# Tuning a minibinder against a DUF4176 protein

The target is a DUF4176 domain-containing protein from Staphylococcaceae, possibly just one domain of it. Its site combines a helical face, bearing both hydrophobic and charged side chains, with the following loop and nearby strands.

Target sequence: METIGSIIYLKEGSQKLMIINRGPIVEIENQKYMFDYSACKYPIGVVEDEIYYFNEENIDSVIFKGYSDQDEVRFQELFENMKQNLDSEIQRGEVTQQ

Starting minibinder, 71 residues: MISFADLAEFYEMQIKTRPGPRGRELLRLFREFVSEFSRPEIRISEFLRDAKRFLDKRGFARDFVRIFGIR

Computed backbone of the complex, before any changes:
Amino acid sequence: METIGSIIYLKEGSQKLMIINRGPIVEIENQKYMFDYSACKYPIGVVEDEIYYFNEENIDSVIFKGYSDQDEVRFQELFENMKQNLDSEIQRGEVTQQ
Amino acid sequence: MISFADLAEFYEMQIKTRPGPRGRELLRLFREFVSEFSRPEIRISEFLRDAKRFLDKRGFARDFVRIFGIR
């Protein structure tokens, strides 16, 4: 799993994206979906309605690996455990436009 | 089922970074929720529902959405 602050390209994308969250939950029509990542455009930053949600398989390349320390390692451990224990009310999000 | 303590830690890591008096109150309320609802294991969806109800009753509905998920 990529660290927070990593800069990536998506498959079929040419926009640099900076990872700003791991494990975001999005509710669409009363159904909750968990994605691996959300990101904003690099270097613009967070702009309302311009947040990208995607998963590990959607990443084409990693341009820059973000900072990692003990806090990042622990965060990823907790998130991976959550991914392994999703229940029927929270589904994995999917990007069908690849 | 997942460890309640692990879920609590995951969300506290996010809540404790919230700035100002409102952030400090949210952390206090979240810790109160954890203390009152603690158990060995819980479903993720139940944790979220219980946390939402607890925070909504105390005027922190929007803060819940920001930390725990989008609407």
């Amino acid at each position: 799993m990529e660290t927070i602050g990593s800069i990536i390209y998506l498959k079929e994308g040419s926009q640099k994206l900076m990872i700003i969250n791991r494990g975001p939950i999005v509710e669409i029509e009363n159904q909750k979906y968990m994605f691996d990542y959300s990101a904003c455009k690099y270097p613009i930053g967070v702009v309302e309605d311009e947040i990208y949600y995607f998963n590990e398989e959607n990443i084409d390349s990693v341009i820059f690996k973000g900072y990692s320390d003990q806090d990042e390692v622990r965060f990823q451990e907790l998130f991976e455990n959550m991914k392994q224990n999703l229940d029927s009310e929270i589904q994995r999000g999917e990007v069908t436009q690849q | 089922m997942i460890s309640f303590a692990d879920l609590a830690e995951f969300y506290e890591m996010q809540i404790k970074t919230r700035p100002g008096p409102r952030g400090r109150e949210l952390l206090r309320l979240f810790r109160e929720f954890v203390s009152e609802f603690s158990r060995p294991e819980i479903r993720i969806s139940e944790f979220l529902r219980d946390a939402k109800r607890f925070l909504d009753k105390r005027g922190f509905a929007r803060d819940f959405v920001r930390i725990f998920g989008i609407r």

All structures and outcomes here were computed from models of the interface, and none was measured. Each variant was made from the best design so far, called the template. Substitutions always refer to the binder.

## 1. I2->H

Binder I2, in the first strand, rested against target N81, M82 and N85. I2->H weakened predicted binding, so the template stayed. The variant could not be placed reliably, but histidine may have suited this surface less well than an aliphatic side chain.

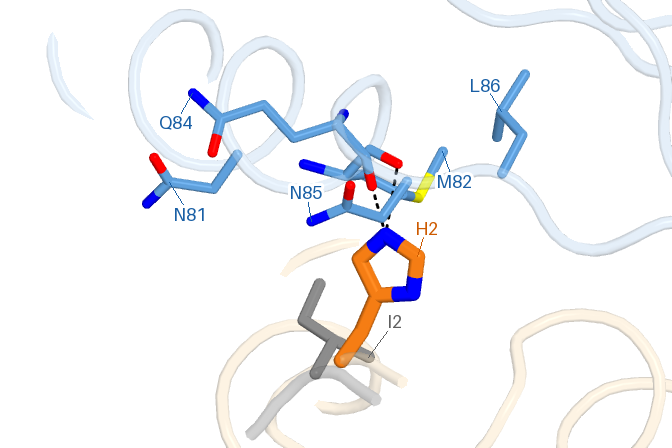
I2->H near target N81, M82 and N85, with the old side chain gray, the new one orange and target residues blue. Throughout, dashed lines are the polar contacts of just the one model drawn; the text follows the consensus of the predictions, so the two can differ.

## 2. L7->W/F10->R

In the binder's first helix, L7 touched target M82, while F10 sat among target F75, L78, F79 and M82. The L7->W/F10->R variant showed greatly reduced binding in the prediction and was dropped. No dependable complex emerged. Putting a charge into that hydrophobic patch was probably costly, though the bulky tryptophan may have contributed.

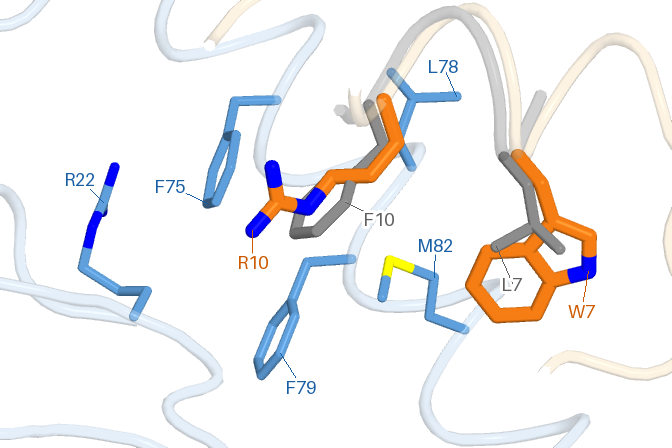
L7->W and F10->R beside target F75, L78, F79 and M82.

## 3. R43->A/G69->I

Both positions lay in binder loops: R43 formed a salt bridge with target D87, and G69 grazed target I25. The pair was predicted to enhance affinity and became the template.

A43 kept only a faint contact with target D87, while I69 leaned on target K32. Some contacts faded elsewhere, including binder D6's hydrogen bond to target N81. Packing against the lysine's hydrocarbon stem may have outweighed these losses, but neither substitution was tested alone.

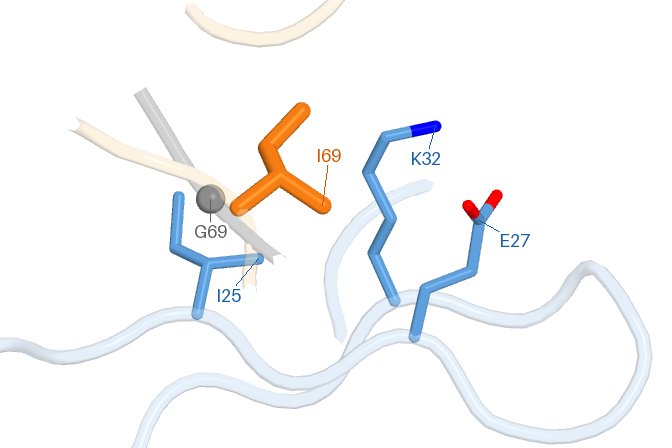
G69->I with target I25, E27 and K32.

## 4. E9->Y/L48->I

Binder E9, in the first helix, paired with target R74 and touched target L78. L48, in the third helix, brushed target I25 and I90. Modelling placed E9->Y/L48->I far below the template, without a trustworthy binding geometry. Tyrosine cannot form the salt bridge, and a beta-branched isoleucine can strain a helix, so either could have been responsible.

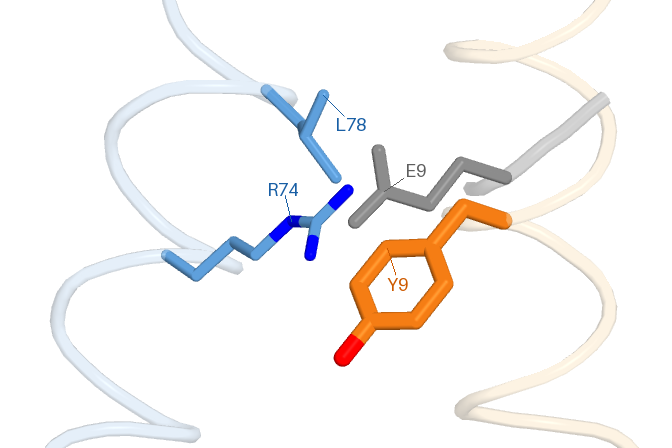
E9->Y next to target R74 and L78.

## 5. I2->Q/Q14->K

Binder I2 now lay against target N81 and M82, and Q14, in the first helix, only just reached target F75. The I2->Q/Q14->K variant was a stronger predicted binder than the template and replaced it.

K14 hydrogen-bonded to target N21 and the backbone of target R22, and lay along target F75. Binder M13 also gained contact with target D71, whereas Q2 touched the target only lightly. Lysine's nonpolar stem and hydrogen-donating tip plausibly suited this mixed surface, although the gain belonged to the pair.

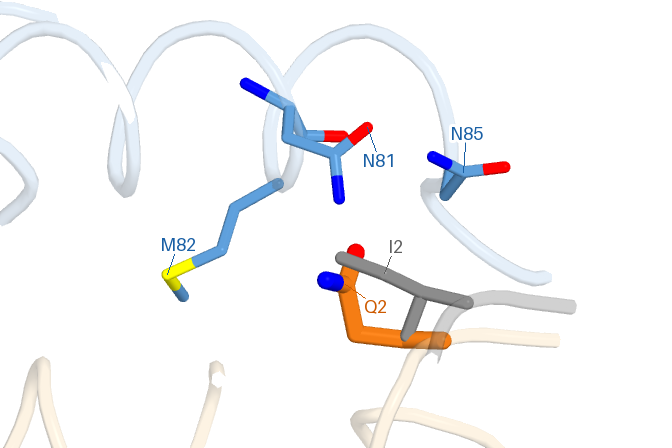
I2->Q beside target N81, M82 and N85.

## 6. I44->N

Binder I44, in the third helix, nestled against target M82, L86 and I90, and its backbone hydrogen-bonded to target D87. The computed call on I44->N was far worse, and it was discarded. N44 retained only the contact with target M82. A small polar amide probably could not hold this hydrophobic spot well enough to keep the backbone bond aligned.

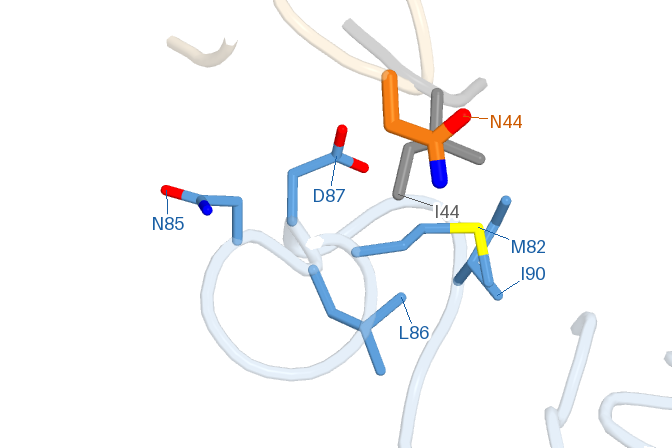
I44->N among target M82, L86, D87 and I90.

## 7. A43->L/L48->E/I69->F

In the template, A43 contacted target D87, L48 skimmed target I25 and I90, and I69 met target K32. A43->L/L48->E/I69->F sharply weakened predicted binding and was not kept. The modelled placement was too uncertain to read. A charge at the formerly hydrophobic position 48 was one suspect, alongside the added bulk in the loops.

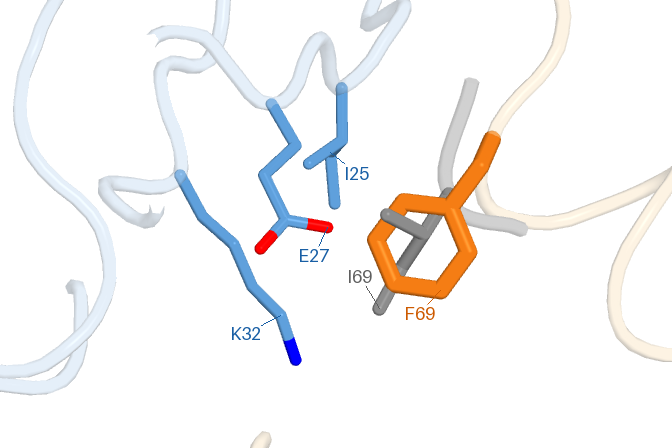
I69->F near target I25, E27 and K32.

## 8. I44->L

Binder I44 still touched target M82, L86 and I90, with its backbone bonded to target D87. The I44->L variant showed improved predicted binding and was carried forward.

L44 kept those interactions except the one with target L86. Binder Q2 gained hydrogen bonds to the backbone of target M82 and N85, and binder S45 reached target I90. Leucine is similarly hydrophobic but branches farther from the backbone, which may have let its neighbours settle more favorably.

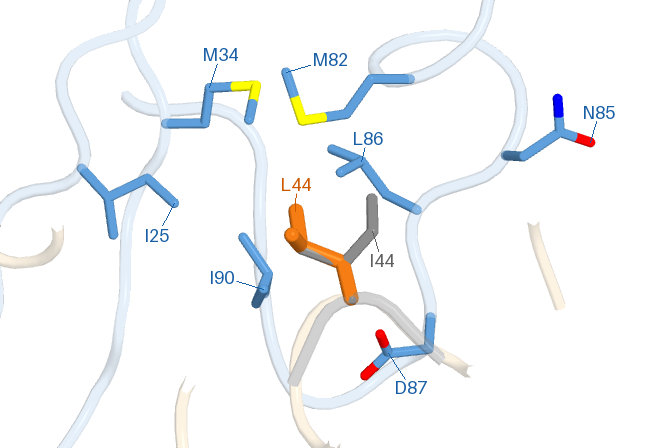
I44->L surrounded by target M82, L86, D87 and I90.

## 9. F10->M/K14->A/R49->K

Binder F10 occupied the hydrophobic patch, K14 engaged target N21, R22 and F75, and R49, in the third helix, formed a salt bridge with target E89. The combination was predicted to be strongly affinity-reducing, leaving the template unchanged.

M10 reached the same residues as phenylalanine, but neither A14 nor K49 held a lasting contact. The lost polar interactions probably mattered, and keeping a positive charge at 49 did not preserve the salt bridge here.

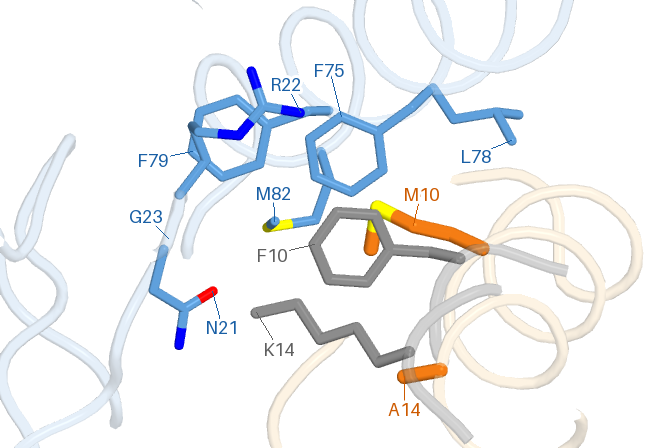
F10->M and K14->A with target N21, R22, F75, L78, F79 and M82.

## 10. M13->D/I69->Y

Binder M13, in the first helix, lay against target D71 and F75, and I69 against target I25 and K32. The prediction put M13->D/I69->Y well below the template.

D13 scarcely reached target F75 and L78, and Y69 kept only target I25. Binder L7 and K14 also lost packing. A short acidic residue near target D71 could have added repulsion while removing hydrophobic cover, though the tyrosine's share was unresolved.

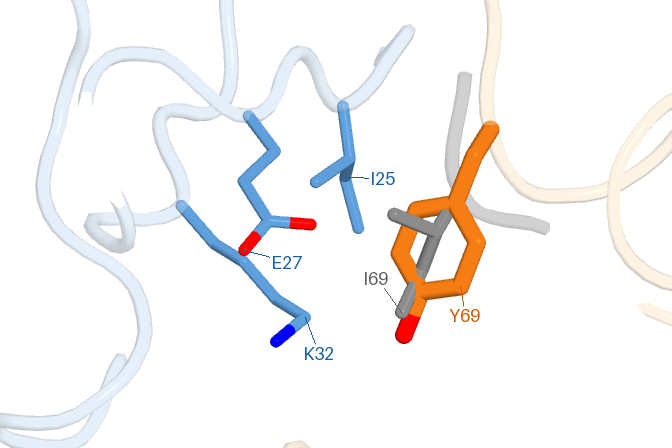
I69->Y beside target I25, E27 and K32.

## 11. F10->L

Binder F10 contacted target F75, L78, F79 and M82. The F10->L variant was a weaker predicted binder than the template and was set aside. L10 no longer reached target F79, binder K14 lost target F75, and binder S45 lost target I90. Hydrophobicity alone seemed insufficient, with the patch apparently favoring the ring's reach and shape.

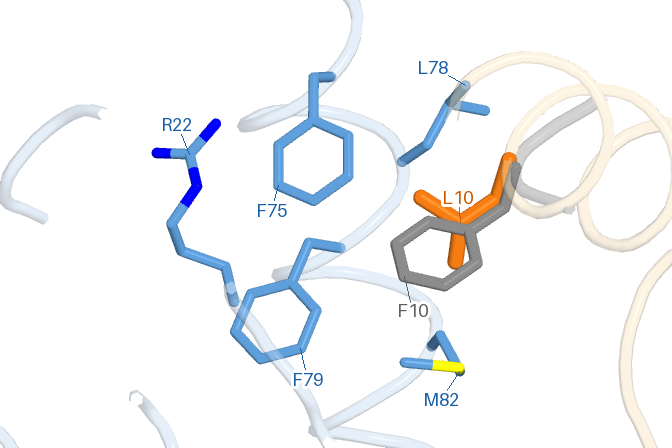
F10->L facing target F75, L78, F79 and M82.

## 12. R49->Y/I69->F

Binder R49 paired with target E89, while I69 touched target I25 and K32. For R49->Y/I69->F, the modelled verdict was worse, and the template stood.

Y49 made no persistent contact. F69 kept its partners, but neighbouring binder I70 gained target P24 while losing target V26 and its backbone bond to target E27. Either the missing salt bridge or this shift of the tail could explain the decline.

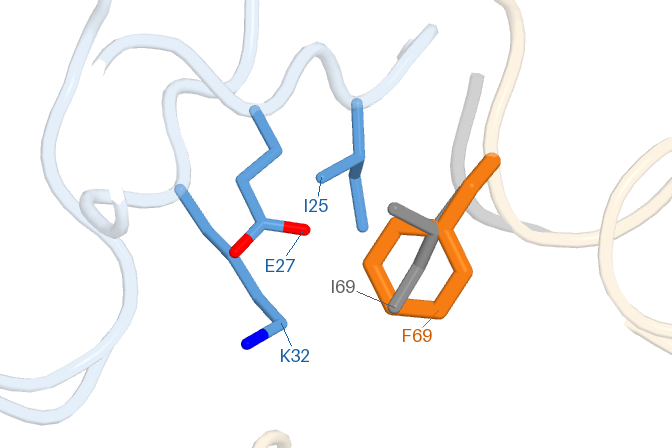
I69->F alongside target I25, E27 and K32.

## 13. M1->N/Q2->N/F68->L

Binder M1 grazed target N85, Q2 touched target M82 and N85 and bonded to their backbone, and F68, in the fourth helix, brushed target I25. M1->N/Q2->N/F68->L weakened computed binding and was dropped.

N1 remained peripheral, N2 kept only the bond to target N85, and L68 gained a backbone bond with target I25. Binder R49's salt bridge disappeared. Asparagine may have been too short to do glutamine's job, although the other substitutions clouded that reading.

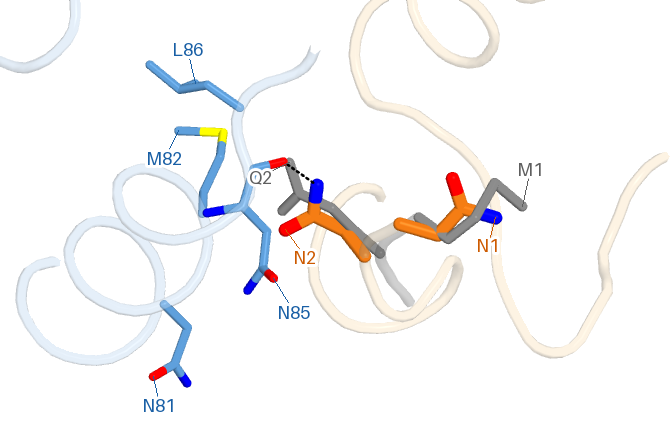
M1->N and Q2->N near target N81, M82 and N85.

## 14. T17->Q/V65->E/I70->V

Binder T17, in a loop, and V65, in the fourth helix, had no stable target partners. I70, in the tail, made backbone-to-backbone hydrogen bonds with target I25 and E27 and touched target V26 and Y53. The set came out as affinity-enhancing in the model and became the template.

Q17 and E65 found no lasting partners either, and V70 kept the backbone bonds but lost the packing. The contacts did not explain this gain.

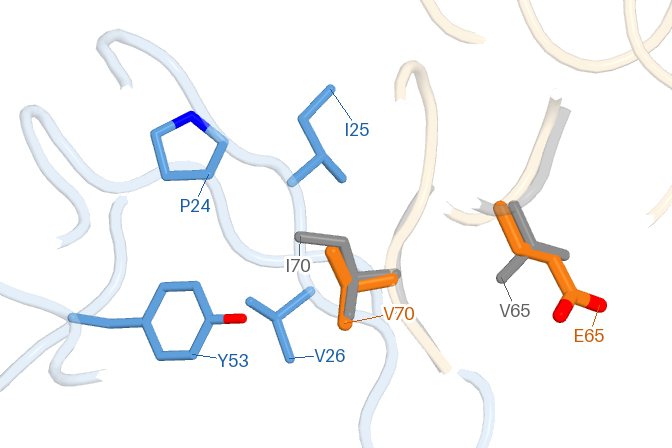
I70->V and V65->E with target P24, I25, V26 and Y53.

## 15. M13->N

Binder M13 rested on target D71 and F75. Predicted binding for M13->N fell far below the template's. N13 merely brushed target L78, and hydrogen bonds were lost from binder Q2 to target M82 and from binder K14 to target N21. Because asparagine is neutral, this suggested that losing methionine's long nonpolar side chain was damaging even without charge repulsion.

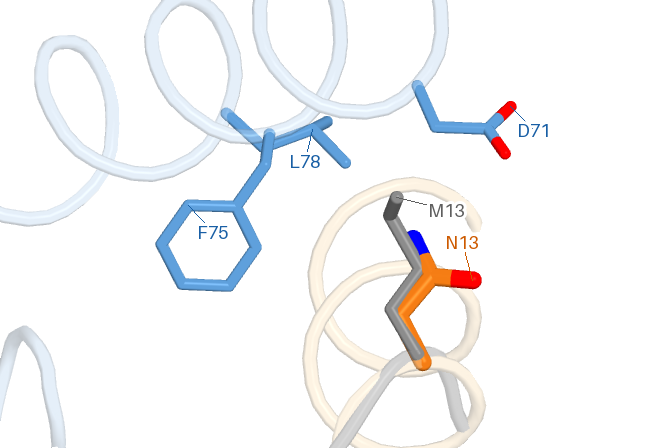
M13->N beside target D71, F75 and L78.

## 16. K14->Q/L44->I/I67->L

Binder K14 engaged target N21, R22 and F75, and L44 engaged target M82, D87 and I90. I67, in the fourth helix, had no regular target contact. This variant was modelled as a weaker binder than the template and was not retained.

Q14 touched target F75 without lysine's hydrogen bonds, and L67 stayed uninvolved. I44 regained target L86, while binder Q2 lost its bonds to the target backbone and made another hydrogen bond to target N85. Both reversions probably undid earlier benefits.

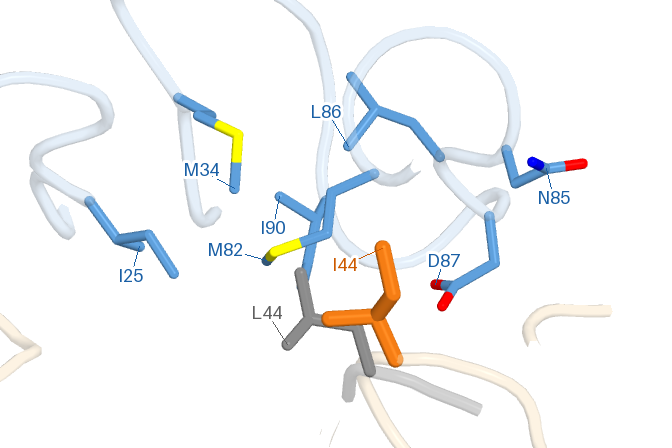
L44->I among target M82, N85, L86, D87 and I90.

## 17. L48->W

Binder L48 made only glancing contact with target I25 and I90. The predicted call on L48->W was far worse, so leucine stayed. W48 hardly reached target K32, while binder L44 lost its backbone bond to target D87 and binder R49 its salt bridge to target E89. The large ring may have pushed the third helix away from the target loop.

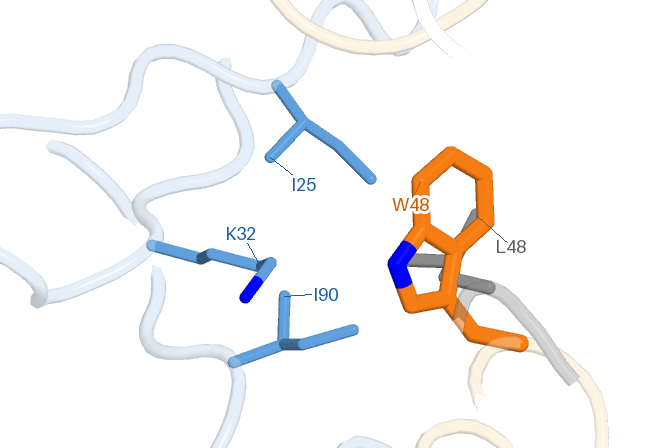
L48->W near target I25, K32 and I90.

## 18. Q2->I/L44->I

Binder Q2 bonded to the backbone of target M82 and N85, and L44 sat against target M82 and I90. Q2->I/L44->I greatly weakened predicted binding and was rejected.

Both isoleucines recovered their starting contacts, but glutamine's hydrogen bonds were gone and binder M13 lost target D71. Together with variant 8, this suggested that Q2 and L44 worked in concert around target M82.

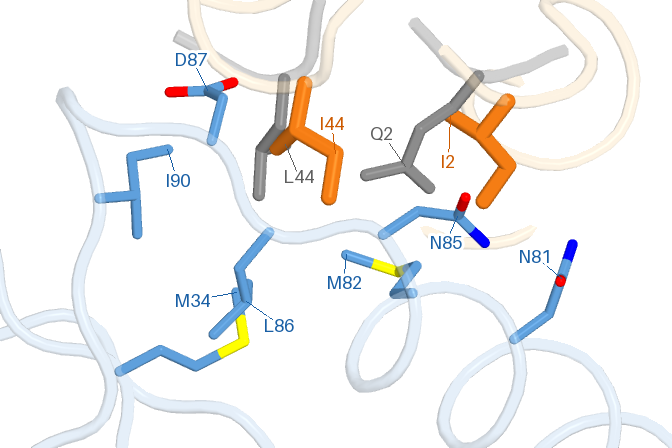
Q2->I and L44->I with target N81, M82, N85, L86 and I90.

## What the predictions favored

The best design was variant 14, predicted to bind far better than the start. It carried I2->Q/Q14->K/T17->Q/R43->A/I44->L/V65->E/G69->I/I70->V.

Final sequence: MQSFADLAEFYEMKIKQRPGPRGRELLRLFREFVSEFSRPEIALSEFLRDAKRFLDKRGFARDFERIFIVR

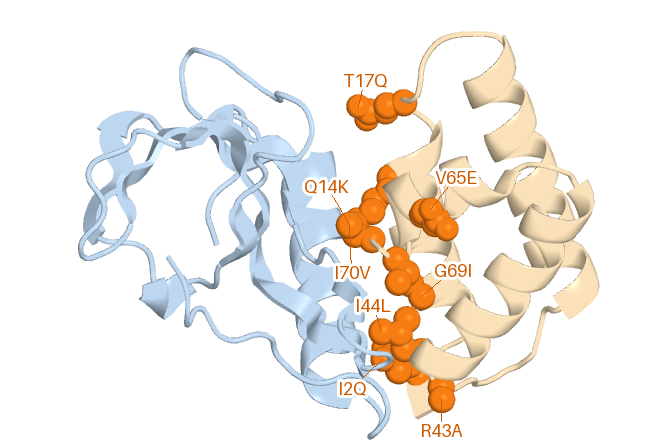
The final complex, with the target pale blue, the binder pale orange and side chains that differ from the start as orange spheres.

The predictions favored a hydrophobic centre with closely fitted shapes: an aromatic F10 against target F75, L78, F79 and M82, a long nonpolar M13 over target F75, and leucine in preference to isoleucine at 44, against target M82 and I90.

Around that centre, they favored polar side chains with enough reach, though this evidence came mostly from combined substitutions. Binder Q2 bonded to the target helix backbone, K14 to target N21 and R22, and R49 to target E89. The final model also paired binder D6 and E9 with target R74, binder S45 with target D87, and binder R71 with target E27, none of them tested alone. In the tail, I69 lay against target K32, while V70 held target I25 and E27 through its backbone.

The predictions argued against short polar residues at binder positions 13 and 44, leucine at 10, histidine at 2 and tryptophan at 48. Variants with a charge at 10 or 48, or an aromatic ring at 69, also fared poorly, always alongside other substitutions.